The target, a PEP-utilising enzyme mobile domain-containing protein from the Terrabacteria group: MGCALSADIKGFAGAAGVVTGRVRVIFSADNAEELQPGEILCAPATNIGWTVIFPRAAAIITDIGAPLSHAAIVAREFGIPAVVGCGNATTVLKTGDLVAVDGAKGTVTLIEEKTSP

The starting design, a 93-residue minibinder: SSEELERLLEELIRLAEQGDFEEIIRILQNERKLNMLIDFSREMESENQARAVIRILRKVANAKSPDELSEEEKVMAHHAFEMILWVLEQAMQ

The two are predicted to dock like this:
């Protein structure tokens, strides 16, 4: 198994769905366009100014947010998984991390890559 | 009381929607009100959630003016109030 601090991150179930993908950690709406299509967005919080990039996201992860927050509602409308209100997601995850997001369970699991070319 | 805390959170959320962070700061500088929010935030399901919420509450309470808060911090504060309210309403059921 991984280390004792494996990256099982827990938040609220924002929008159901399961996806695996690369994380991009973005702290400001001004940098939201750095999100590449198919990446998983990890941000401290989001608002309407971030909505333009939600269609690119494979999933949404936030540190602060409630299940009925704007991010969760919009994620459900686009059919993408969301885990909100994790508390520590932006400090545990780094851009490029491979994660599994389960929006119904409200979990994010870091996938360790044991072999790299 | 739970009702007092609920009314406080609804007021903070309305002010955040209006962008009135001058008033939000004034409210959170009232030590009794700030402590009520912080104490309840410790009841969140995880310490990671509680710490994140408490950090932003204290950041706002320590600001001398809205100019000391970034737009991201204002967004985080707005979500923190909503998060506390959601938890409170679940506990009241």
């Amino acid at each position: 198994m991984g280390c004792a601090l494996s990256a099982d991150i827990k938040g609220f179930a924002g929008a159901a769905g399961v996806v695996t993908g690369r994380v991009r950690v973005i702290f400001s709406a001004d940098n939201a366009e750095e999100l590449q299509p198919g990446e998983i967005l990890c941000a401290p919080a989001t608002n309407i100014g971030w909505t333009v990039i939600f269609p690119r996201a494979a999933a949404i992860i936030t540190d602060i947010g409630a299940p009925l927050s704007h991010a969760a509602i919009v994620a459900r409308e686009f059919g993408i998984p969301a885990v909100v209100g994790c508390g520590n997601a932006t400090t545990v995850l780094k851009t490029g991390d491979l994660v599994a997001v389960d929006g119904a369970k409200g979990t994010v699991t870091l996938i360790e890559e044991k072999t790299s070319p | 009381s739970s009702e007092e805390l609920e009314r406080l959170l609804e007021e903070l959320i309305r002010l955040a929607e209006q962008g009135d962070f001058e008033e939000i700061i004034r409210i959170l500088q009232n030590e009794r009100k700030l402590n009520m929010l912080i104490d309840f935030s410790r009841e969140m399901e995880s310490e990671n959630q509680a710490r994140a919420v408490i950090r932003i509450l204290r950041k706002v309470a320590n600001a001398k003016s809205p100019d000391e808060l970034s737009e991201e911090e204002k967004v985080m504060a707005h979500h923190a109030f909503e998060m506390i309210l959601w938890v409170l309403e679940q506990a009241m059921q």

The target site is mostly loops, including P44 to N47, D63 to P67, S69, G85 to N88 and the stretch around S28, with F12 on a strand. The binder meets it with helices 4 and 5. From helix 4, N48 and A52 rest against the target's G87, and Q49 hydrogen bonds to the backbone of G85. Along helix 5, E72, V75, M76, H79, M83 and W86 span the target from S28, past I64, to F12 and P67.

All structures and effects on binding described here come from computational prediction, not from laboratory measurement. Each design edits the best binder so far, called the incumbent, and is compared with it. Edited positions always belong to the binder.

## Design 1

What does L12G, in helix 1, do to the starting design?

It gives a better predicted binder. Neither leucine nor glycine keeps steady contact with the target, so the interface does not explain the gain. Glycine usually destabilizes helices, which makes this a poor basis for a general rule. L12G is carried forward.

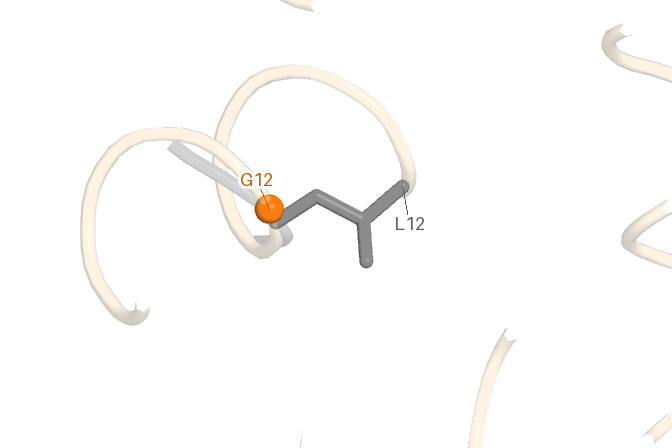
L12G, with no target residue near enough to draw; close-ups show old side chains in gray, new ones in orange and target residues in blue. The close-ups each come from a single predicted structure, whose polar contacts are dashed; the description keeps to bonds found in a majority of the models.

## Design 2

How does E82Q, which removes a negative charge from helix 5, fare?

It is inferior by the score. Glutamate and glutamine both merely graze the target's A66 and S69. Since their shapes are so similar, the charge may matter, although the contacts reveal no reason. E82 stays.

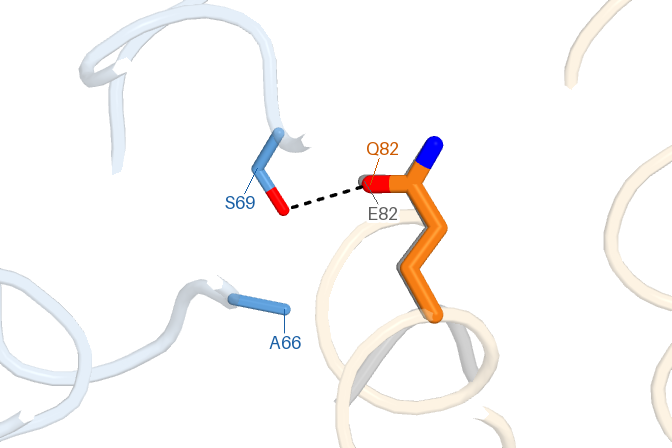
E82Q beside the target's A66 and S69.

## Design 3

What follows from making Q49T, A52Q and I56V together in helix 4?

The design comes out far behind in the prediction, and cannot be placed reliably on the target. In the incumbent, Q49 bonds to the target's G85 backbone, A52 fits against I64 and G87, and I56 brushes I64. Threonine may be too short for that bond, or glutamine too large for alanine's space. The effects cannot be separated, and none of the edits is kept.

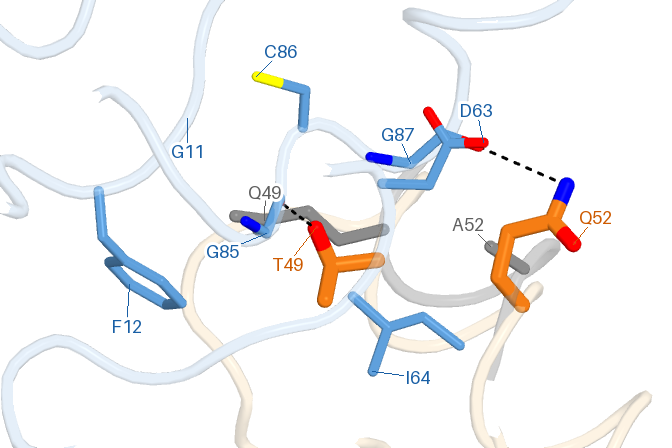
Q49T and A52Q near the target's I64, G85 and G87.

## Design 4

How do V75A and W86Y, both in helix 5, compare with the incumbent?

The pair is predicted to bind more tightly. A75 keeps valine's contact with the target's N47 but gives up A45. Y86 lies against the target's F12 and P67, as tryptophan did, and adds A66. The binder's H79 trades the target's G65 for S69, and E82 now touches and hydrogen bonds to S69.

The smaller side chains may let the helix settle more snugly, while tyrosine retains a flat ring suited to phenylalanine and proline. Neither edit can be credited alone, and both are carried forward.

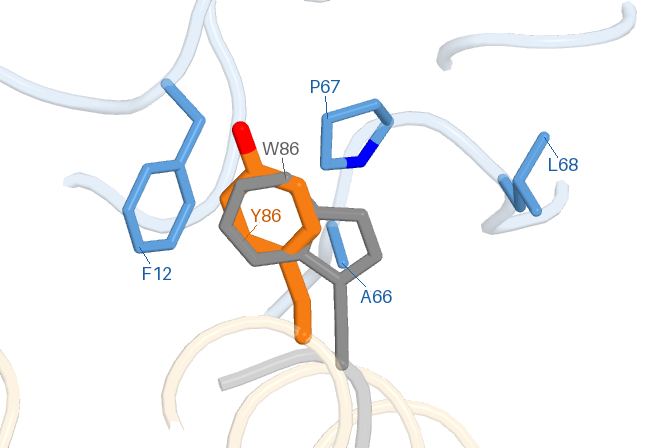
W86Y with the target's F12, A66, P67 and L68.

## Design 5

What is the effect of E6R, a charge reversal in helix 1?

The prediction is essentially unchanged. Neither side chain holds a contact with the target, which fits a position that tolerates either charge. The incumbent stands.

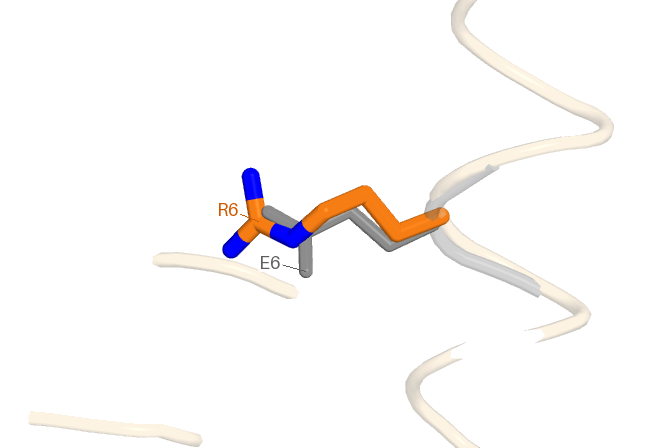
E6R, with no target residue close enough to draw.

## Design 6

Where does N48I in helix 4, combined with E71D and Y86L in helix 5, leave the binder?

It is a far poorer predicted binder, with no dependable binding arrangement. Beforehand, N48 touches the target's N88, E71 skims N47, and Y86 covers F12, A66 and P67. The edits remove a polar amide, shorten an acid and take away an aromatic ring. Any of these could contribute, and all are dropped.

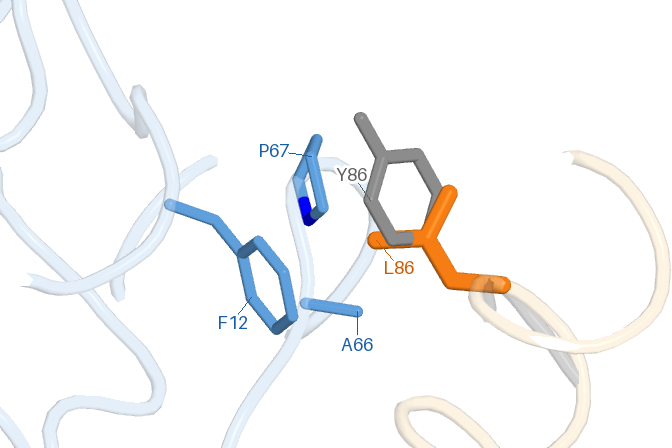
Y86L near the target's F12, A66 and P67, with the variant overlaid on the earlier pose.

## Design 7

What happens when helix 5 receives A75G and H79E?

The design comes out about level in the prediction. G75 loses alanine's contact with the target's N47. H79 touched the target's A45, T46, I64 and S69 and bonded to the T46 backbone; E79 keeps I64 and hydrogen bonds to S69, which the binder's E82 releases. The new bond may offset the losses, but the pair is not adopted.

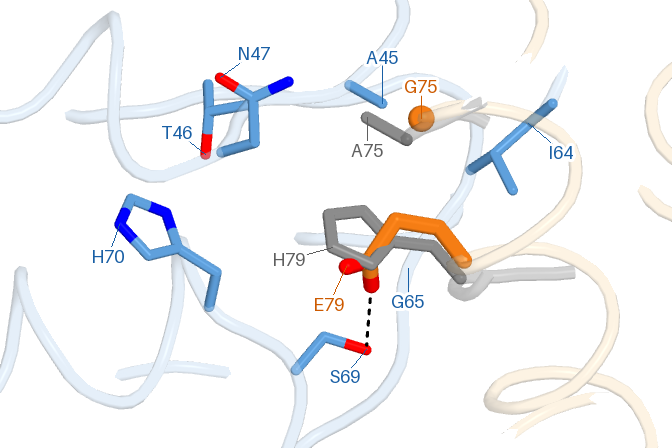
H79E and A75G near the target's A45, T46, N47, I64 and S69.

## Design 8

How does Q49H, in helix 4, perform on its own?

It is far inferior by the score, and its position on the target becomes uncertain. Q49 reaches the backbone of the target's G85 with a flexible, amide-tipped side chain. Histidine can also form hydrogen bonds, but its rigid ring probably cannot reproduce that reach and angle. Q49 stays.

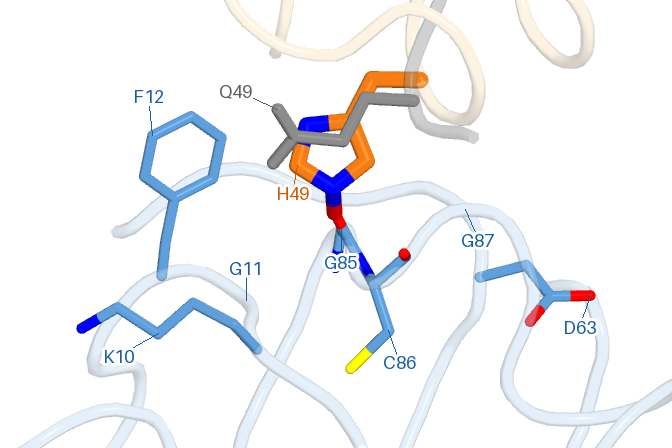
Q49H near the target's F12, D63, G85 and G87.

## Design 9

What comes of replacing two helix 5 methionines through M76E and M83Q?

The binder is predicted to bind much more weakly. M76 lay against the target's P44 and I64, whereas E76 has no lasting contact. M83 nestled among the target's F12, I64, G65 and G85, whereas Q83 only brushes I64. The binder's E82 also loses its packing against the target's S69.

This largely nonpolar patch probably cannot repay the cost of stripping water from polar side chains. Each edit's share is unknown, and both methionines stay.

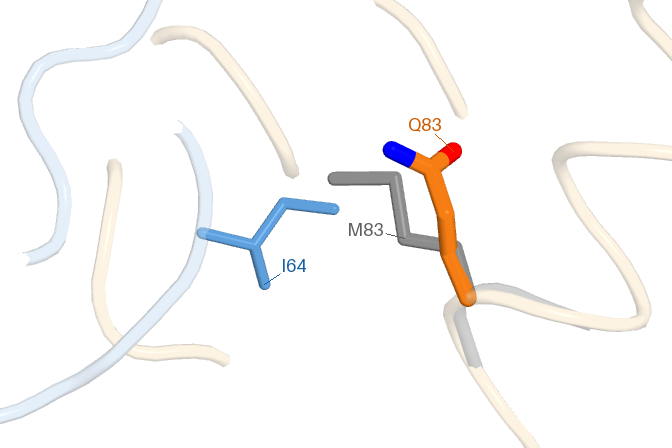
M83Q beside the target's I64, with the old binder overlaid on the new pose.

## Design 10

How does the prediction respond to E82M in helix 5?

This design falls far behind, with no trustworthy placement. The incumbent's E82 touches and hydrogen bonds to the target's S69, a bond methionine is poorly equipped to make. Yet glutamine was also unfavorable before that bond appeared, so losing the negative charge may be the common cause. E82 is retained.

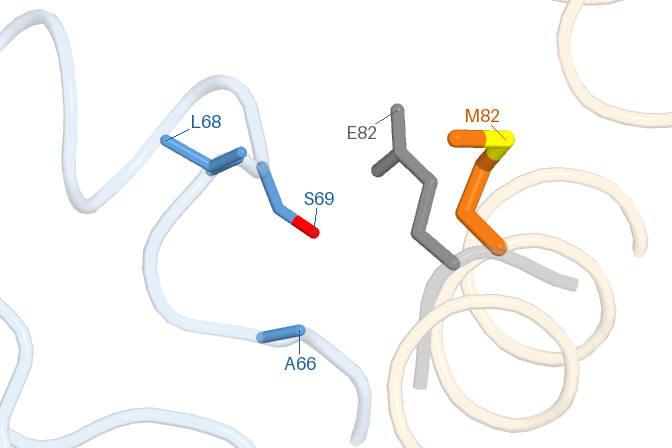
E82M near the target's A66, L68 and S69, with the variant overlaid on the earlier pose.

## Design 11

What does Y86L, in helix 5, do without accompanying edits?

It makes a much poorer predicted binder. Leucine still meets the target's F12 and P67 but misses A66. Further along, the binder's E72 loses its hydrogen bond to the target's S28, and H79 trades A45 for G65.

A broad ring may seat the whole helix in a way that a branched hydrophobic side chain cannot. This edit could be enough to account for design 6, though it does not clear the other edits there. Y86 stays.

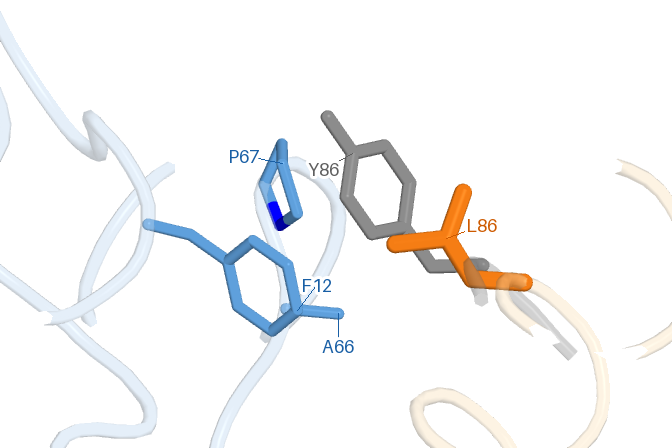
Y86L with the target's F12, A66 and P67.

## Design 12

How do E72Q and Y86W, far apart along helix 5, fare together?

They come out behind in the prediction. The incumbent's E72 hydrogen bonds to the target's S28 and the A29 backbone; Q72 instead touches F27 and bonds to the A45 backbone. W86 keeps the target's F12 and P67 but not A66. The binder's H79 shifts from the target's S69 to G65, and E82 loses its S69 bond.

These shifts partly reverse design 4, suggesting that tyrosine helps position the helix against S69. E72Q may contribute to the decline too, and neither edit is kept.

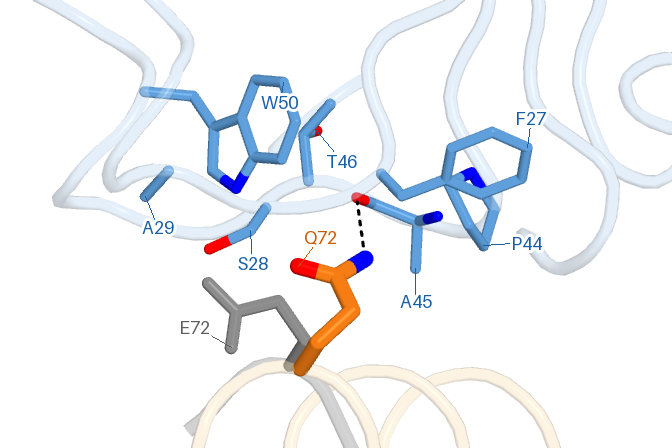
E72Q among the target's F27, S28, A29 and A45.

## Design 13

What is the result of A80V, a small enlargement in helix 5?

Predicted binding is much weaker. Valine presses against the target's I64, which alanine only grazed, but the binder's A52 loses I64 and H79 loses the target's A45. The extra bulk seems to act as a wedge, making its own contact at the expense of others. A80 remains.

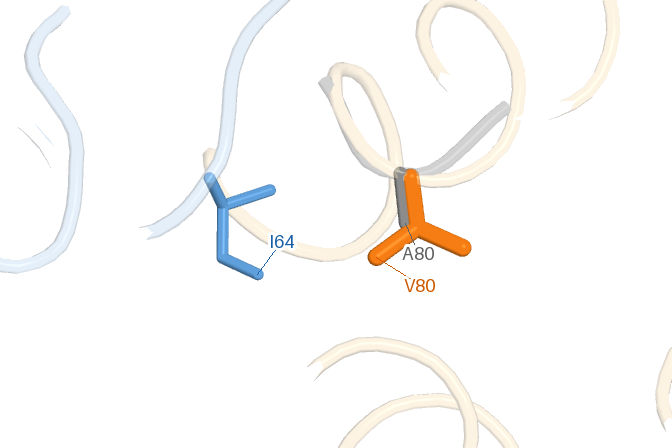
A80V beside the target's I64.

## Design 14

What do Q49N and A52Y in helix 4 yield alongside E82L in helix 5?

The result is far inferior by the score, with no well-defined complex. Asparagine shortens the side chain that reached the target's G85, tyrosine may crowd alanine's place against I64 and G87, and leucine cannot hydrogen bond to S69. Each is a plausible cause, none is isolated, and the incumbent holds.

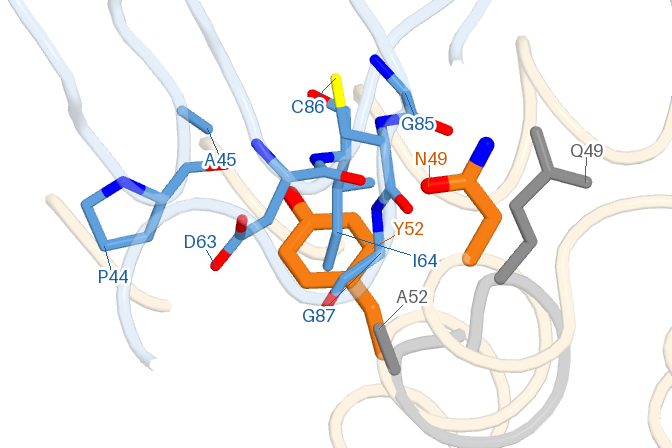
Q49N and A52Y near the target's I64, G85 and G87, with the variant overlaid on the earlier pose.

## Design 15

How does E72A paired with A80I, both in helix 5, turn out?

It lands far behind in the prediction. A72 keeps none of glutamate's contacts with the target's S28 and A29. I80 leans on the target's I64, while the binder's A52 loses I64 and H79 loses the target's A45, just as with valine. That repetition supports crowding at position 80, leaving the separate cost of E72A unknown. Both edits are discarded.

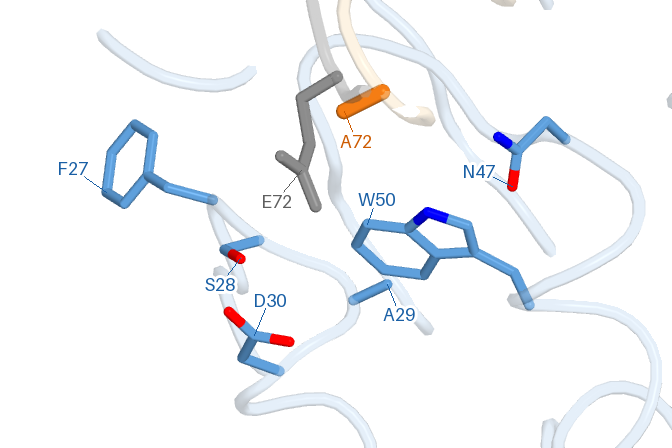
E72A near the target's F27, S28, A29 and D30.

## Design 16

What happens with Q49L in helix 4 plus E82Q and V87I in helix 5?

The design is a far poorer predicted binder, and its docking is unresolved. Leucine cannot make Q49's side-chain bond to the target's G85. E82Q, already unfavorable alone, neutralizes the partner of the target's S69. V87I enlarges a residue that only skimmed the target's F12. Earlier results cast suspicion on the first two without settling the matter. The incumbent is unchanged.

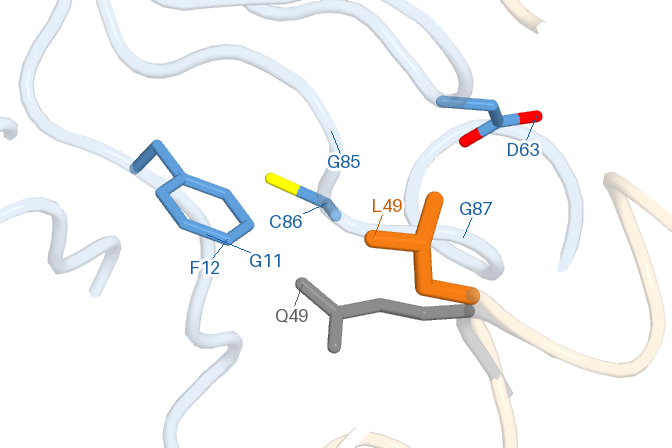
Q49L near the target's F12, D63, G85 and G87.

## Design 17

How does helix 5 respond to A80R, E82M and Y86W?

The binder is predicted to bind far more weakly, with no reliable orientation. Arginine puts a long, charged side chain where alanine just reached the target's I64. Methionine removes the hydrogen bond to S69, and tryptophan enlarges the ring at F12, A66 and P67. E82M alone produced a similar outcome, so this says little about the other edits. None is kept.

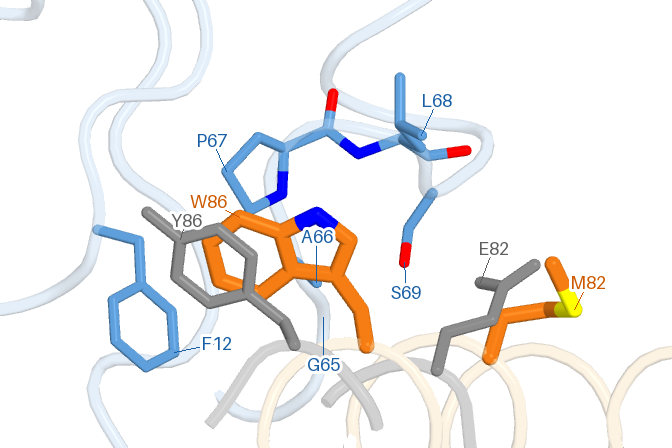
Y86W and E82M near the target's F12, A66, P67 and S69, with the variant overlaid on the earlier pose.

## Design 18

What do E6R in helix 1, M44A in helix 3 and H79E in helix 5 do together?

This design is superior by the score. Binder positions 6 and 44 have no steady target contact before or after. E79 keeps histidine's contacts with the target's A45, I64 and S69, gives up T46, and hydrogen bonds to S69 as the binder's E82 lets go.

Glutamate plausibly suits this spot by laying its carbon stem against A45 and I64 while its tip accepts a bond from serine. However, E6R alone and H79E with A75G each changed little, and M44A is never tested alone, so the gain belongs to the combination. All three are carried forward.

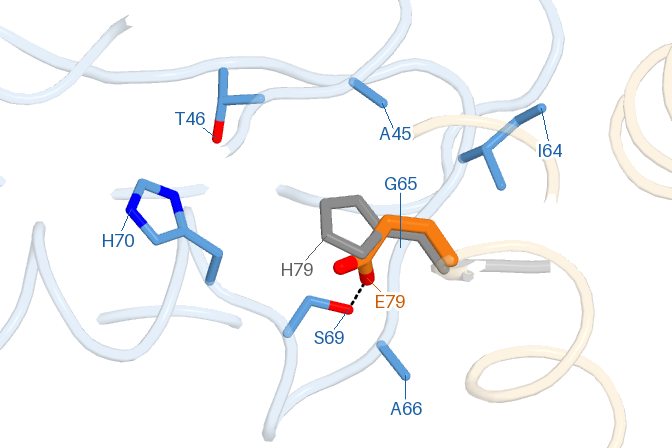
H79E with the target's A45, T46, I64, S69 and H70.

## Design 19

What is the outcome of E72D, M76F and E79R along helix 5?

The design comes out far behind in the prediction, without a credible placement. Aspartate may fall short of the target's S28 and A29, rigid phenylalanine may not fit methionine's space at P44 and I64, and arginine reverses the charge next to S69. The cause cannot be singled out, and the incumbent stays.

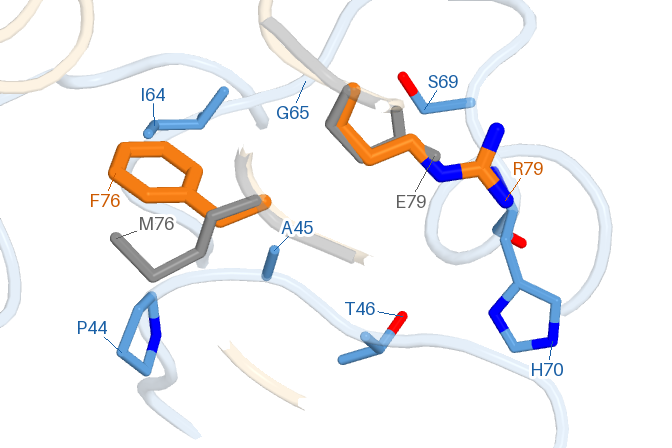
E79R and M76F near the target's P44, A45, I64 and S69, with the variant overlaid on the earlier pose.

## What this target wants

The best design overall is design 18, carrying E6R, L12G, M44A, V75A, H79E and W86Y. It is a far better predicted binder than the start, with a confidently modelled interface.

Its sequence: SSEELRRLLEEGIRLAEQGDFEEIIRILQNERKLNMLIDFSREAESENQARAVIRILRKVANAKSPDELSEEEKAMAHEAFEMILYVLEQAMQ

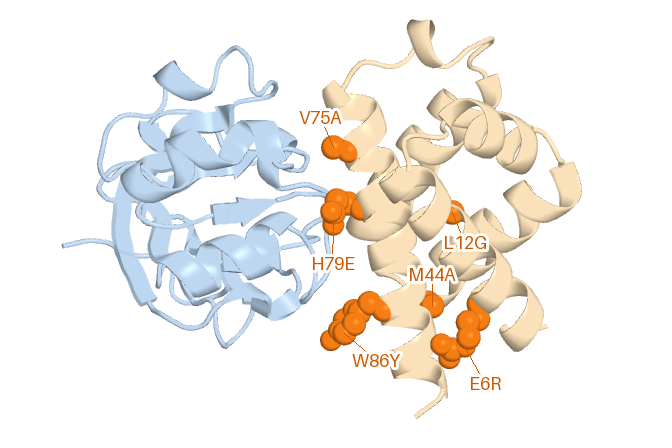
The whole final complex, with the target in pale blue, the binder in pale orange and side chains that differ from the start as orange spheres.

The predictions favor a nonpolar center, with the binder's M76 and M83 covering the target's surface from P44 through I64 to F12. They favor small side chains nearby: alanine at binder position 80 and, on evidence from combined edits, at 52 and 75. Position 86 appears to need an aromatic ring against the target's F12 and P67, preferably tyrosine, which also reaches A66.

Around that center, they favor well-placed polar groups: the binder's Q49 for the target's G85 backbone, E72 for S28 and A29, and E79 for S69, although histidine also serves at 79. Glutamate is favored at binder position 82 as well, even though its bond to the target's S69 is absent from the final model.

The clearest things to avoid, each predicted to be unfavorable as a lone edit, are histidine at 49, added bulk such as valine at 80, glutamine or methionine at 82, and leucine at 86. The predictions also disfavor making both central methionines polar.